Engineer: The target is a DUF4926 domain-containing protein from Planctomycetia: MPAYDLQKAEDLKRTWTDRLVMAKADKPELKRFEGKVGRVVTVNWSGKALVDFSDGAWYDIPASEEYLTPLAPDDPNRAKYDPKANSAQAHPERKS

The starting nanobody, with both chains numbered sequentially, is: QVQLVESGGGLVQAGGSLRLSCAASGLTSSIYMMGWFRQAPGKEREFVAAIDRGGKIDYADSVKGRFTISRDNSKNTQYLQMNSLKPEDTAVYYCAAEVLVDPPGPVFKTYWGQGTQVTVSS

Predicted structure:
């Protein structure tokens, strides 16, 4: 697929933005994120998700299931995401 | 308010060169990516080149080896050097920038310039 397809980038923004994800640590460049849960801040027009793993930085990772595993709404790993150092959230994920 | 202003377009013979400039103003935060798109009559706007905040550069296959994108961060300006121009490069060239805007929360917005015409005659 051609890079920088603007319609595809907008579709990826809609699909991925604000989702909680885990990086696929079987890729060597993502090993450092093993076991961590991040939040997709947005997707840029090159199809890269900007992921916040709560360490003060945002990381560019391709917005695809080859690289990121989105967490289902009831996934217990969602509780591992700490949006800030002052997050007191240990609350469980809610059923809808 | 963010504004992007292109310059450097014009008419040139095939094999010639042009250098496009795009200056950004009104920024409240850093530019995450800048780039160029082009639109020929009757066609969809297509990607040409981009440079991200870390300096990673990508080109469309049709322009690789002929076009060079660069930037001057102190001026919030990017440049597209276009060499070995062909008639099929004829298009309106649009500067684009992806900027982080904070309120109501951090989101990326894409801003566009008004475009500059490049015409390559045979």
């Amino acid at each position: 697929m051609p890079a920088y397809d603007l319609q595809k980038a907008e579709d990826l923004k809609r699909t991925w933005t604000d989702r909680l994800v885990m990086a696929k640590a079987d890729k060597p460049e993502l090993k450092r994120f093993e076991g961590k849960v991040g939040r997709v801040v947005t997707v840029n027009w090159s199809g890269k998700a900007l992921v916040d793993f709560s360490d003060g930085a945002w990381y560019d990772i391709p917005a695809s299931e080859e690289y990121l595993t989105p967490l289902a709404p009831d996934d217990p790993n969602r509780a591992k995401y700490d949006p800030k150092a002052n997050s007191a959230q240990a609350h469980p994920e809610r059923k809808s | 308010q963010v504004q992007l202003v292109e310059s450097g377009g014009g008419l040139v013979q095939a094999g010639g060169s042009l250098r496009l400039s795009c200056a950004a103003s009104g920024l409240t935060s850093s530019i995450y990516m800048m780039g160029w798109f082009r639109q020929a009559p009757g066609k969809e706007r297509e990607f040409v080149a981009a440079i991200d905040r870390g300096g990673k550069i990508d080109y469309a296959d049709s322009v690789k080896g002929r076009f060079t994108i660069s930037r001057d961060n102190s001026k919030n300006t990017q440049y597209l050097q276009m060499n070995s121009l062909k008639p099929e490069d004829t298009a309106v060239y649009y500067c684009a920038a992806e900027v982080l805007v904070d309120p109501p929360g951090p989101v990326f917005k894409t801003y566009w310039g008004q475009g500059t015409q490049v015409t390559v005659s045979s």

Analyst: Every structure and every gain, loss or neutral effect here is a computational estimate, not a measurement.

Engineer: What do Tyr32→Phe in the binder's CDR1 and Arg53→Tyr in CDR2 do?

Analyst: The starting design has no reliable pose, so neither original residue has known partners. The pair is predicted to be neutral and is not kept. Phe32 does pack against target Asn44, Leu50 and Pro92, while Tyr53 touches Pro92 and hydrogen-bonds to the target backbone there and at Glu93.

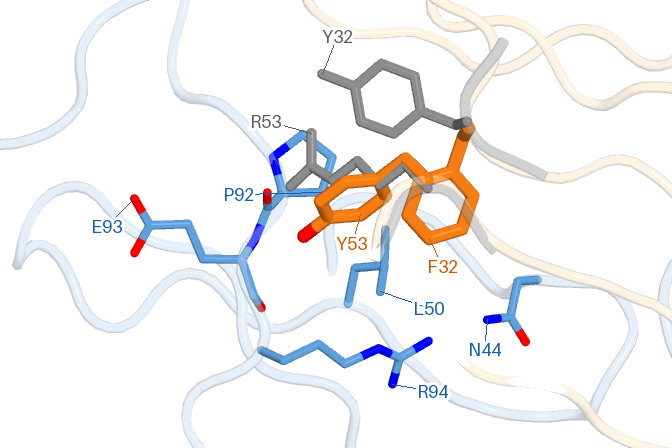
Tyr32→Phe and Arg53→Tyr near target Asn44, Leu50, Pro92 and Glu93, with old side chains gray, new ones orange and target residues blue. Throughout, dashed lines are the polar contacts of just the one model drawn; the description keeps to bonds found in a majority of the models.

Engineer: What about Met33→Val in CDR1, Arg53→Pro and Ala96→Leu in CDR3?

Analyst: Their original contacts are likewise unknown. Together they are predicted to impair binding, and no dependable pose emerges to explain why.

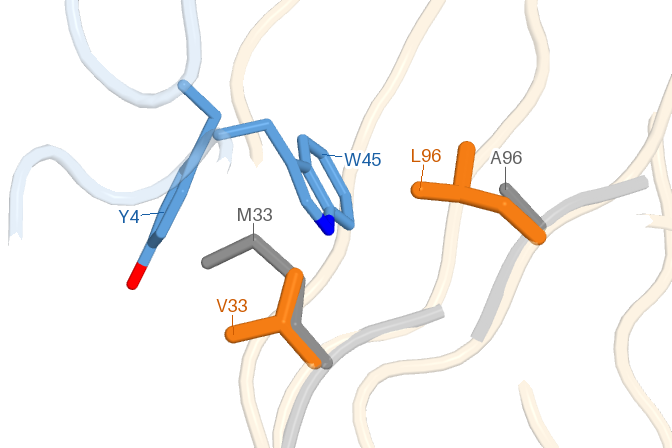
Met33→Val and Ala96→Leu with target Tyr4 and Trp45.

Engineer: And Asp58→Phe in CDR2 with Ala96→Glu?

Analyst: Neither old residue can be placed against the target. This variant, which moves a negative charge between loops, is predicted to be deleterious. Its placement stays uncertain too.

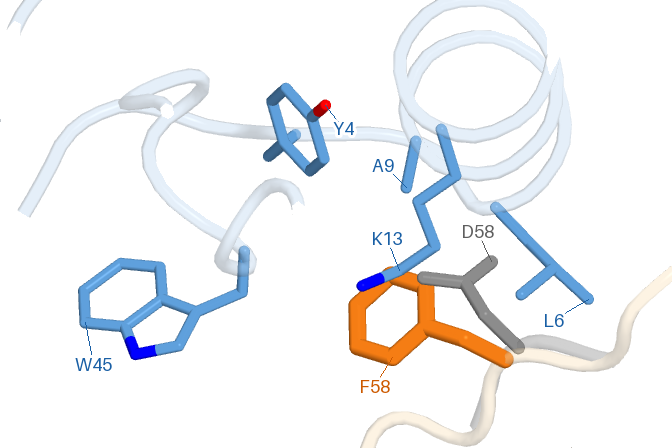
Asp58→Phe with target Tyr4, Leu6, Lys13 and Trp45.

Engineer: Suppose Asp58→Val comes with Thr110→Trp in CDR3?

Analyst: Two polar residues without established partners become hydrophobic. Binding is predicted to suffer, and the added greasy surface produces no credible pose.

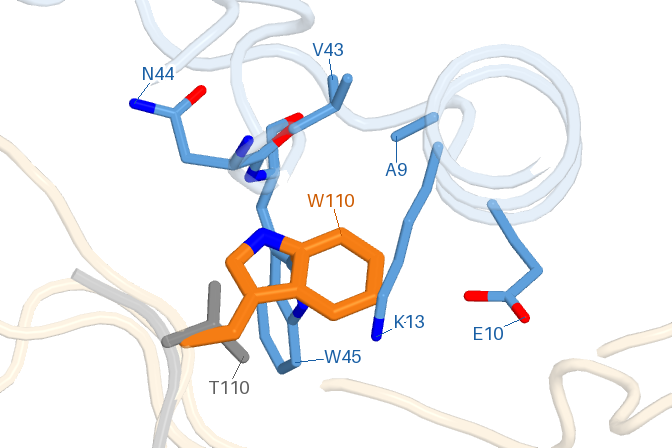
Thr110→Trp with target Glu10, Lys13 and Trp45.

Engineer: How do Gly35→Leu in CDR1 and Glu98→Tyr in CDR3 fare?

Analyst: Again there are no starting contacts to go on. The prediction is deleterious, with the binder's position unresolved, so the extra bulk cannot be tied to a particular clash.

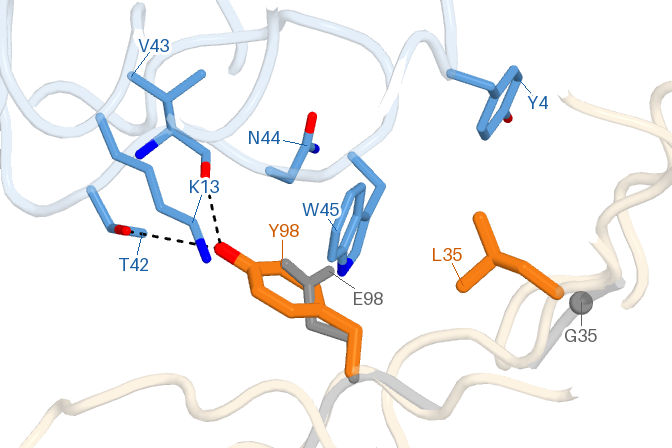
Glu98→Tyr and Gly35→Leu with target Val43, Asn44 and Trp45.

Engineer: What if Tyr32→Phe is paired with Asp58→Trp?

Analyst: Both sites still lack defined partners. The pair is predicted to impair binding and gives no trustworthy pose. The starting design remains the parent sequence.

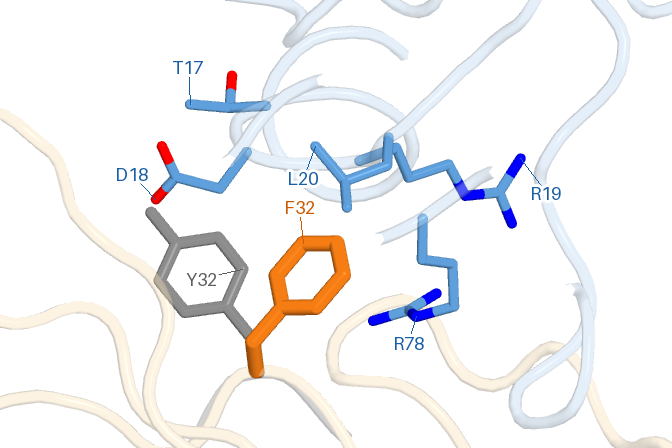
Tyr32→Phe with target Asp18, Arg19 and Leu20.

Engineer: And Glu98→Met alone?

Analyst: The glutamate has no assignable contacts. This mutation is predicted to be beneficial, giving a new parent sequence. Met98 packs against target Asn44 and Trp45. A flexible, uncharged chain probably suits the indole ring better than a carboxylate, which is costly to strip of water.

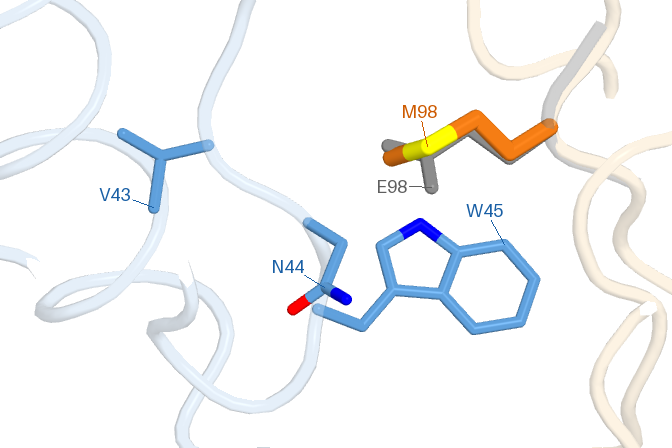
Glu98→Met with target Val43, Asn44 and Trp45.

Engineer: From there, what about Arg53→Leu with Ala97→Tyr in CDR3?

Analyst: Arg53 packs against and hydrogen-bonds to target His91, and Ala97 grazes Trp45. The variant is predicted to be deleterious, and the pose becomes unreliable. Leucine cannot make that hydrogen bond, though tyrosine's bulk could equally be responsible.

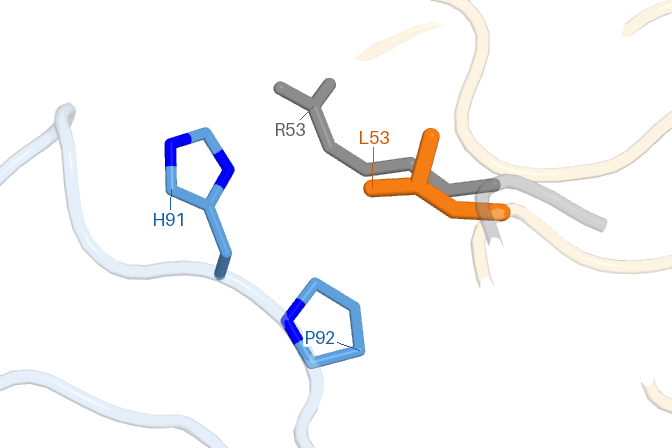
Arg53→Leu with target His91 and Pro92.

Engineer: How about Leu100→Ile and Gly105→Arg, both in CDR3?

Analyst: Leu100 rests on target Trp58, while Gly105 has no lasting contact. These are predicted to improve binding and are carried forward. The pose shifts, with Ile100 still on Trp58 and Arg105 near the like-charged target Arg39. Those contacts do not explain the gain.

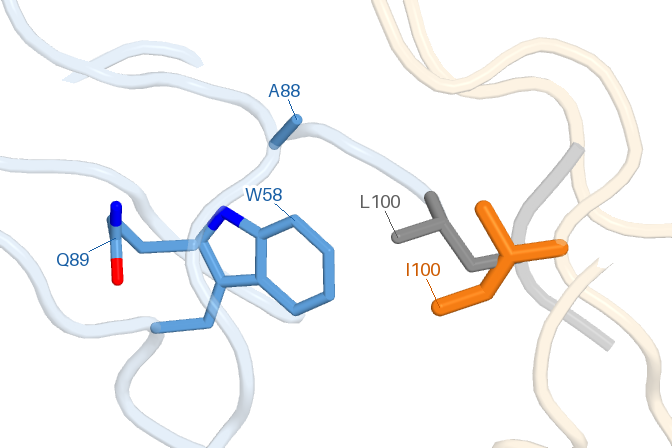
Leu100→Ile with target Trp58, Ala88 and Gln89.

Engineer: What happens with Pro103→Ser, Pro104→Arg and Thr110→Asp in the same loop?

Analyst: Pro103 has no stable partner, Pro104 brushes target Ser87, and Thr110 packs against and hydrogen-bonds to Trp45. The trio is predicted to be beneficial and joins the parent sequence.

Asp110 keeps both Trp45 interactions and adds a salt bridge to target Lys13, despite nearby Glu10. Ser103 and Arg104 only skim the target. Binder Arg105 gains a backbone hydrogen bond to Arg39, while Ala50 loses its Trp45 packing and Phe108 its backbone bond to Lys13. The salt bridge is a plausible contributor, but removing two prolines may also matter.

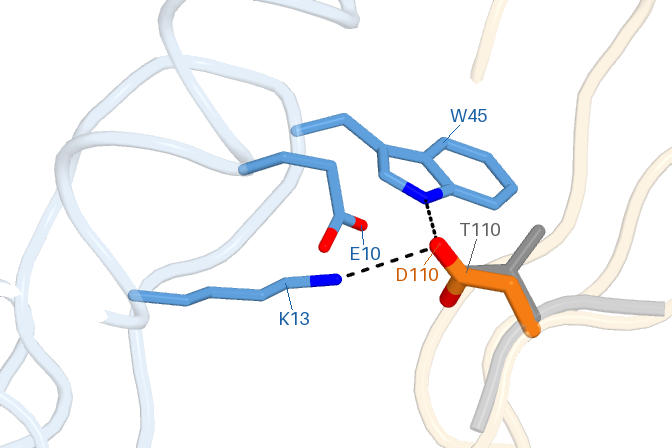
Thr110→Asp with target Glu10, Lys13 and Trp45.

Engineer: What about Met33→Lys, Asp52→Asn in CDR2 and Ile100→Leu?

Analyst: Met33 lies against target Asn44 and Trp45, Asp52 forms a salt bridge with Arg94, and Ile100 sits on Trp58. The combination is predicted to impair binding, so it is dropped.

In a shifted pose, Lys33 retains only Trp45, Asn52 hydrogen-bonds to Glu93, and Leu100 just reaches Ala88. Binder Tyr32 picks up Trp58 and Glu93. That apparently fails to offset the lost salt bridge and packing, or the charge now beside Trp45.

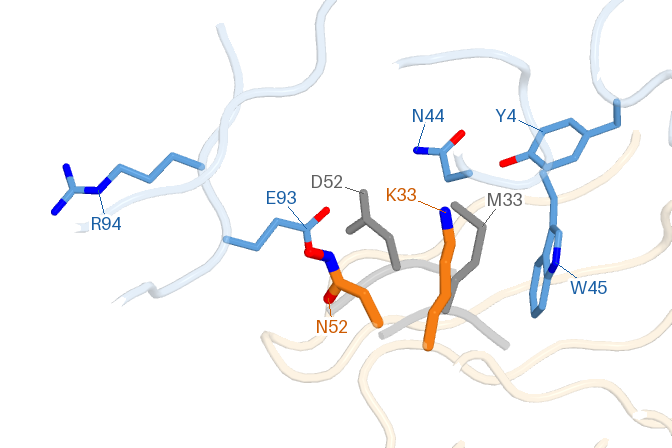
Met33→Lys and Asp52→Asn with target Asn44, Trp45, Glu93 and Arg94.

Engineer: And Arg53→Asp with Phe108→Tyr in CDR3?

Analyst: Here Arg53 forms a salt bridge with target Glu93 and hydrogen-bonds to the Pro92 backbone. Phe108 packs against Val41, Thr42 and Trp58. The predicted effect is strongly deleterious, and no convincing pose survives. Aspartate could repel Glu93, and the added hydroxyl might fit poorly in a largely nonpolar patch, but the two effects cannot be separated.

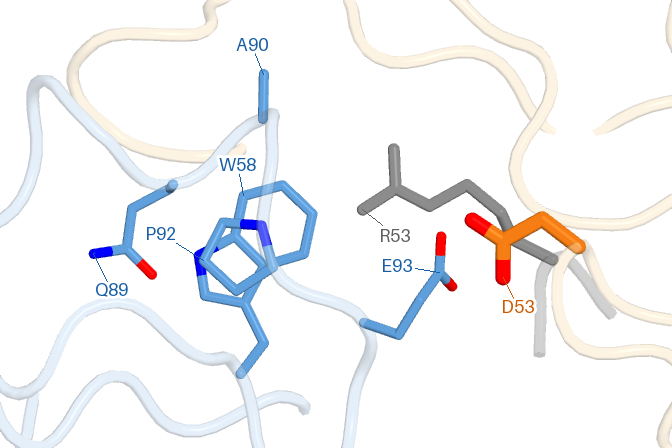
Arg53→Asp with target Trp58, Pro92 and Glu93.

Engineer: What does Ile100→Leu do alongside Asp102→Arg in CDR3?

Analyst: Ile100 contacts target Trp58, and Asp102 has no persistent partner. This variant is predicted to improve binding and becomes the parent sequence.

Leu100 stays on Trp58, and Arg102 also finds no steady contact. Elsewhere, binder Tyr32 gains packing against Thr42 and Asn44 and a hydrogen bond to Asn44, while Arg105 loses its backbone bond to Arg39 and Pro106 leaves Val41. The benefit may be indirect, through how the loops settle.

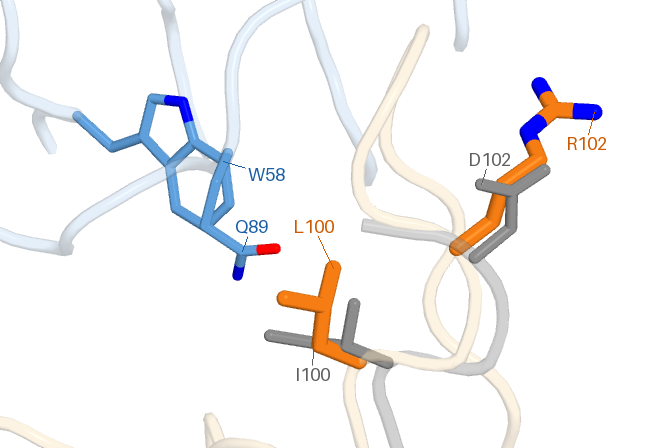
Ile100→Leu and Asp102→Arg with target Trp58 and Gln89.

Engineer: How do Met34→Val in CDR1, Ser103→Ala and Pro106→Gly in CDR3 compare?

Analyst: Met34 lightly touches target Trp45, and Ser103 skims Asn86, Ala88 and Gln89. Pro106 packs against Trp58 and Asn86. A large impairment of binding is predicted, and the variant is discarded.

All three replacements make only glancing contact, and the pose moves. The binder's framework gains contacts with Leu6 and Trp45, but Tyr32 loses its packing against Thr42 and Asp60, and Met33 leaves Tyr4. Glycine removes proline's packing surface and rigidity, a likely cost, although the other mutations may contribute.

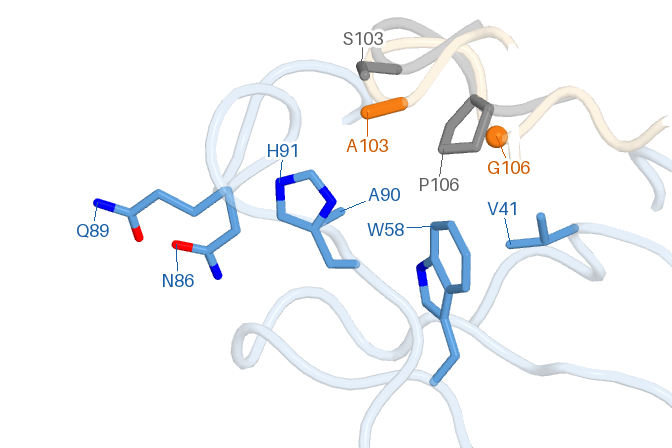
Pro106→Gly and Ser103→Ala with target Val41, Trp58, Asn86 and Gln89.

Engineer: What about Met33→Tyr with Val101→Ile and Ser103→Thr in CDR3?

Analyst: Met33 spans target Tyr4, Asn44 and Trp45. Val101 has no regular partner, and Ser103 has only its light contacts. This set is predicted to be deleterious and is not retained.

Tyr33 packs against Asn44 and Trp45 and hydrogen-bonds to Asn44, but misses Tyr4. Binder Tyr32 loses Thr42 and Asn44, while Ile101 and Thr103 make no lasting contact. The new ring may gain its hydrogen bond at its neighbor's expense.

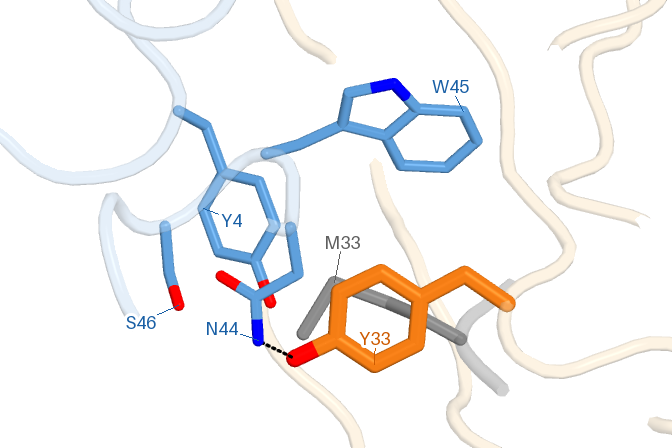
Met33→Tyr with target Tyr4, Asn44 and Trp45.

Engineer: And Arg53→Asp with Asp110→Ile?

Analyst: Arg53 now forms a salt bridge with target Asp60, hydrogen-bonds to the Trp58 backbone and packs against Arg94. Asp110 engages Lys13 and Trp45. The pair is predicted to impair binding severely.

Asp53 has no steady partner, and Ile110 keeps only the Trp45 packing. The pose shifts, letting binder Asp52 pair with Arg94 and Asp58 bond to Ser46, but Met33 and Ala50 lose Tyr4. Giving up both original salt bridges and their accompanying hydrogen bonds probably outweighs those gains.

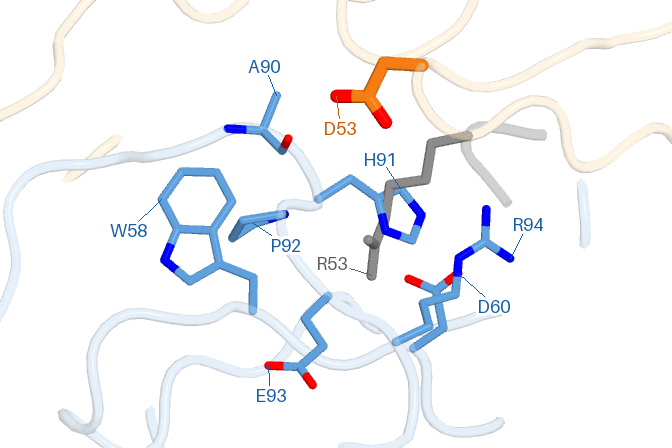
Arg53→Asp with target Trp58, Asp60 and Arg94.

Engineer: Which design comes out best overall?

Analyst: The one carrying Glu98→Met, Asp102→Arg, Pro103→Ser, Pro104→Arg, Gly105→Arg and Thr110→Asp, with Leu100 restored. It is predicted to bind far better than the start, with moderate confidence in the interface: QVQLVESGGGLVQAGGSLRLSCAASGLTSSIYMMGWFRQAPGKEREFVAAIDRGGKIDYADSVKGRFTISRDNSKNTQYLQMNSLKPEDTAVYYCAAMVLVRSRRPVFKDYWGQGTQVTVSS

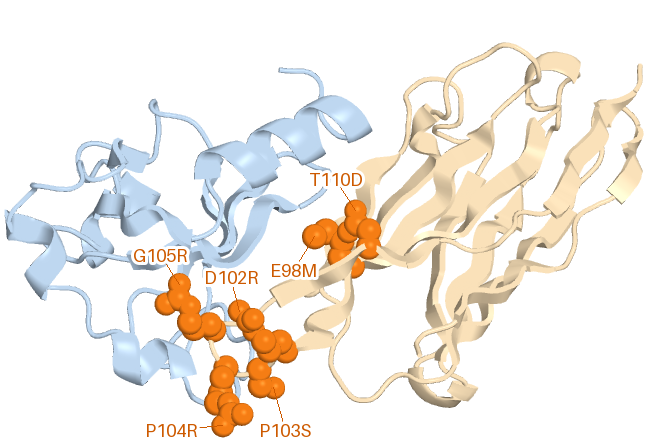
The whole final complex, with the target pale blue, the binder pale orange and side chains that differ from the start as orange spheres.

Engineer: So what does this target want from a binder?

Analyst: The predictions favor nonpolar cover for two target tryptophans. Trp45 is met by binder Met33, Ala96, Met98 and framework Phe37, and Trp58 by Leu100, Pro106 and Phe108. Leucine and isoleucine both serve at 100. Near the target's N-terminus, binder Phe47, Ala50 and Asp58 meet Tyr4, while Phe37, Arg45 and Trp112 meet Leu6.

Around that packing, they favor matched polar groups: binder Tyr32 hydrogen-bonding to target Asn44 and Asp60, Arg53 pairing with Asp60, Arg105 with Asp18, and Asp110 with Lys13.

They disfavor variants that put an acid at 53, a hydrophobe at 110, glycine at 106 or tyrosine at 108, or that replace Met33 or Asp58. Those warnings all come from combined mutations, and only the methionine at 98 is predicted to be beneficial in a variant of its own.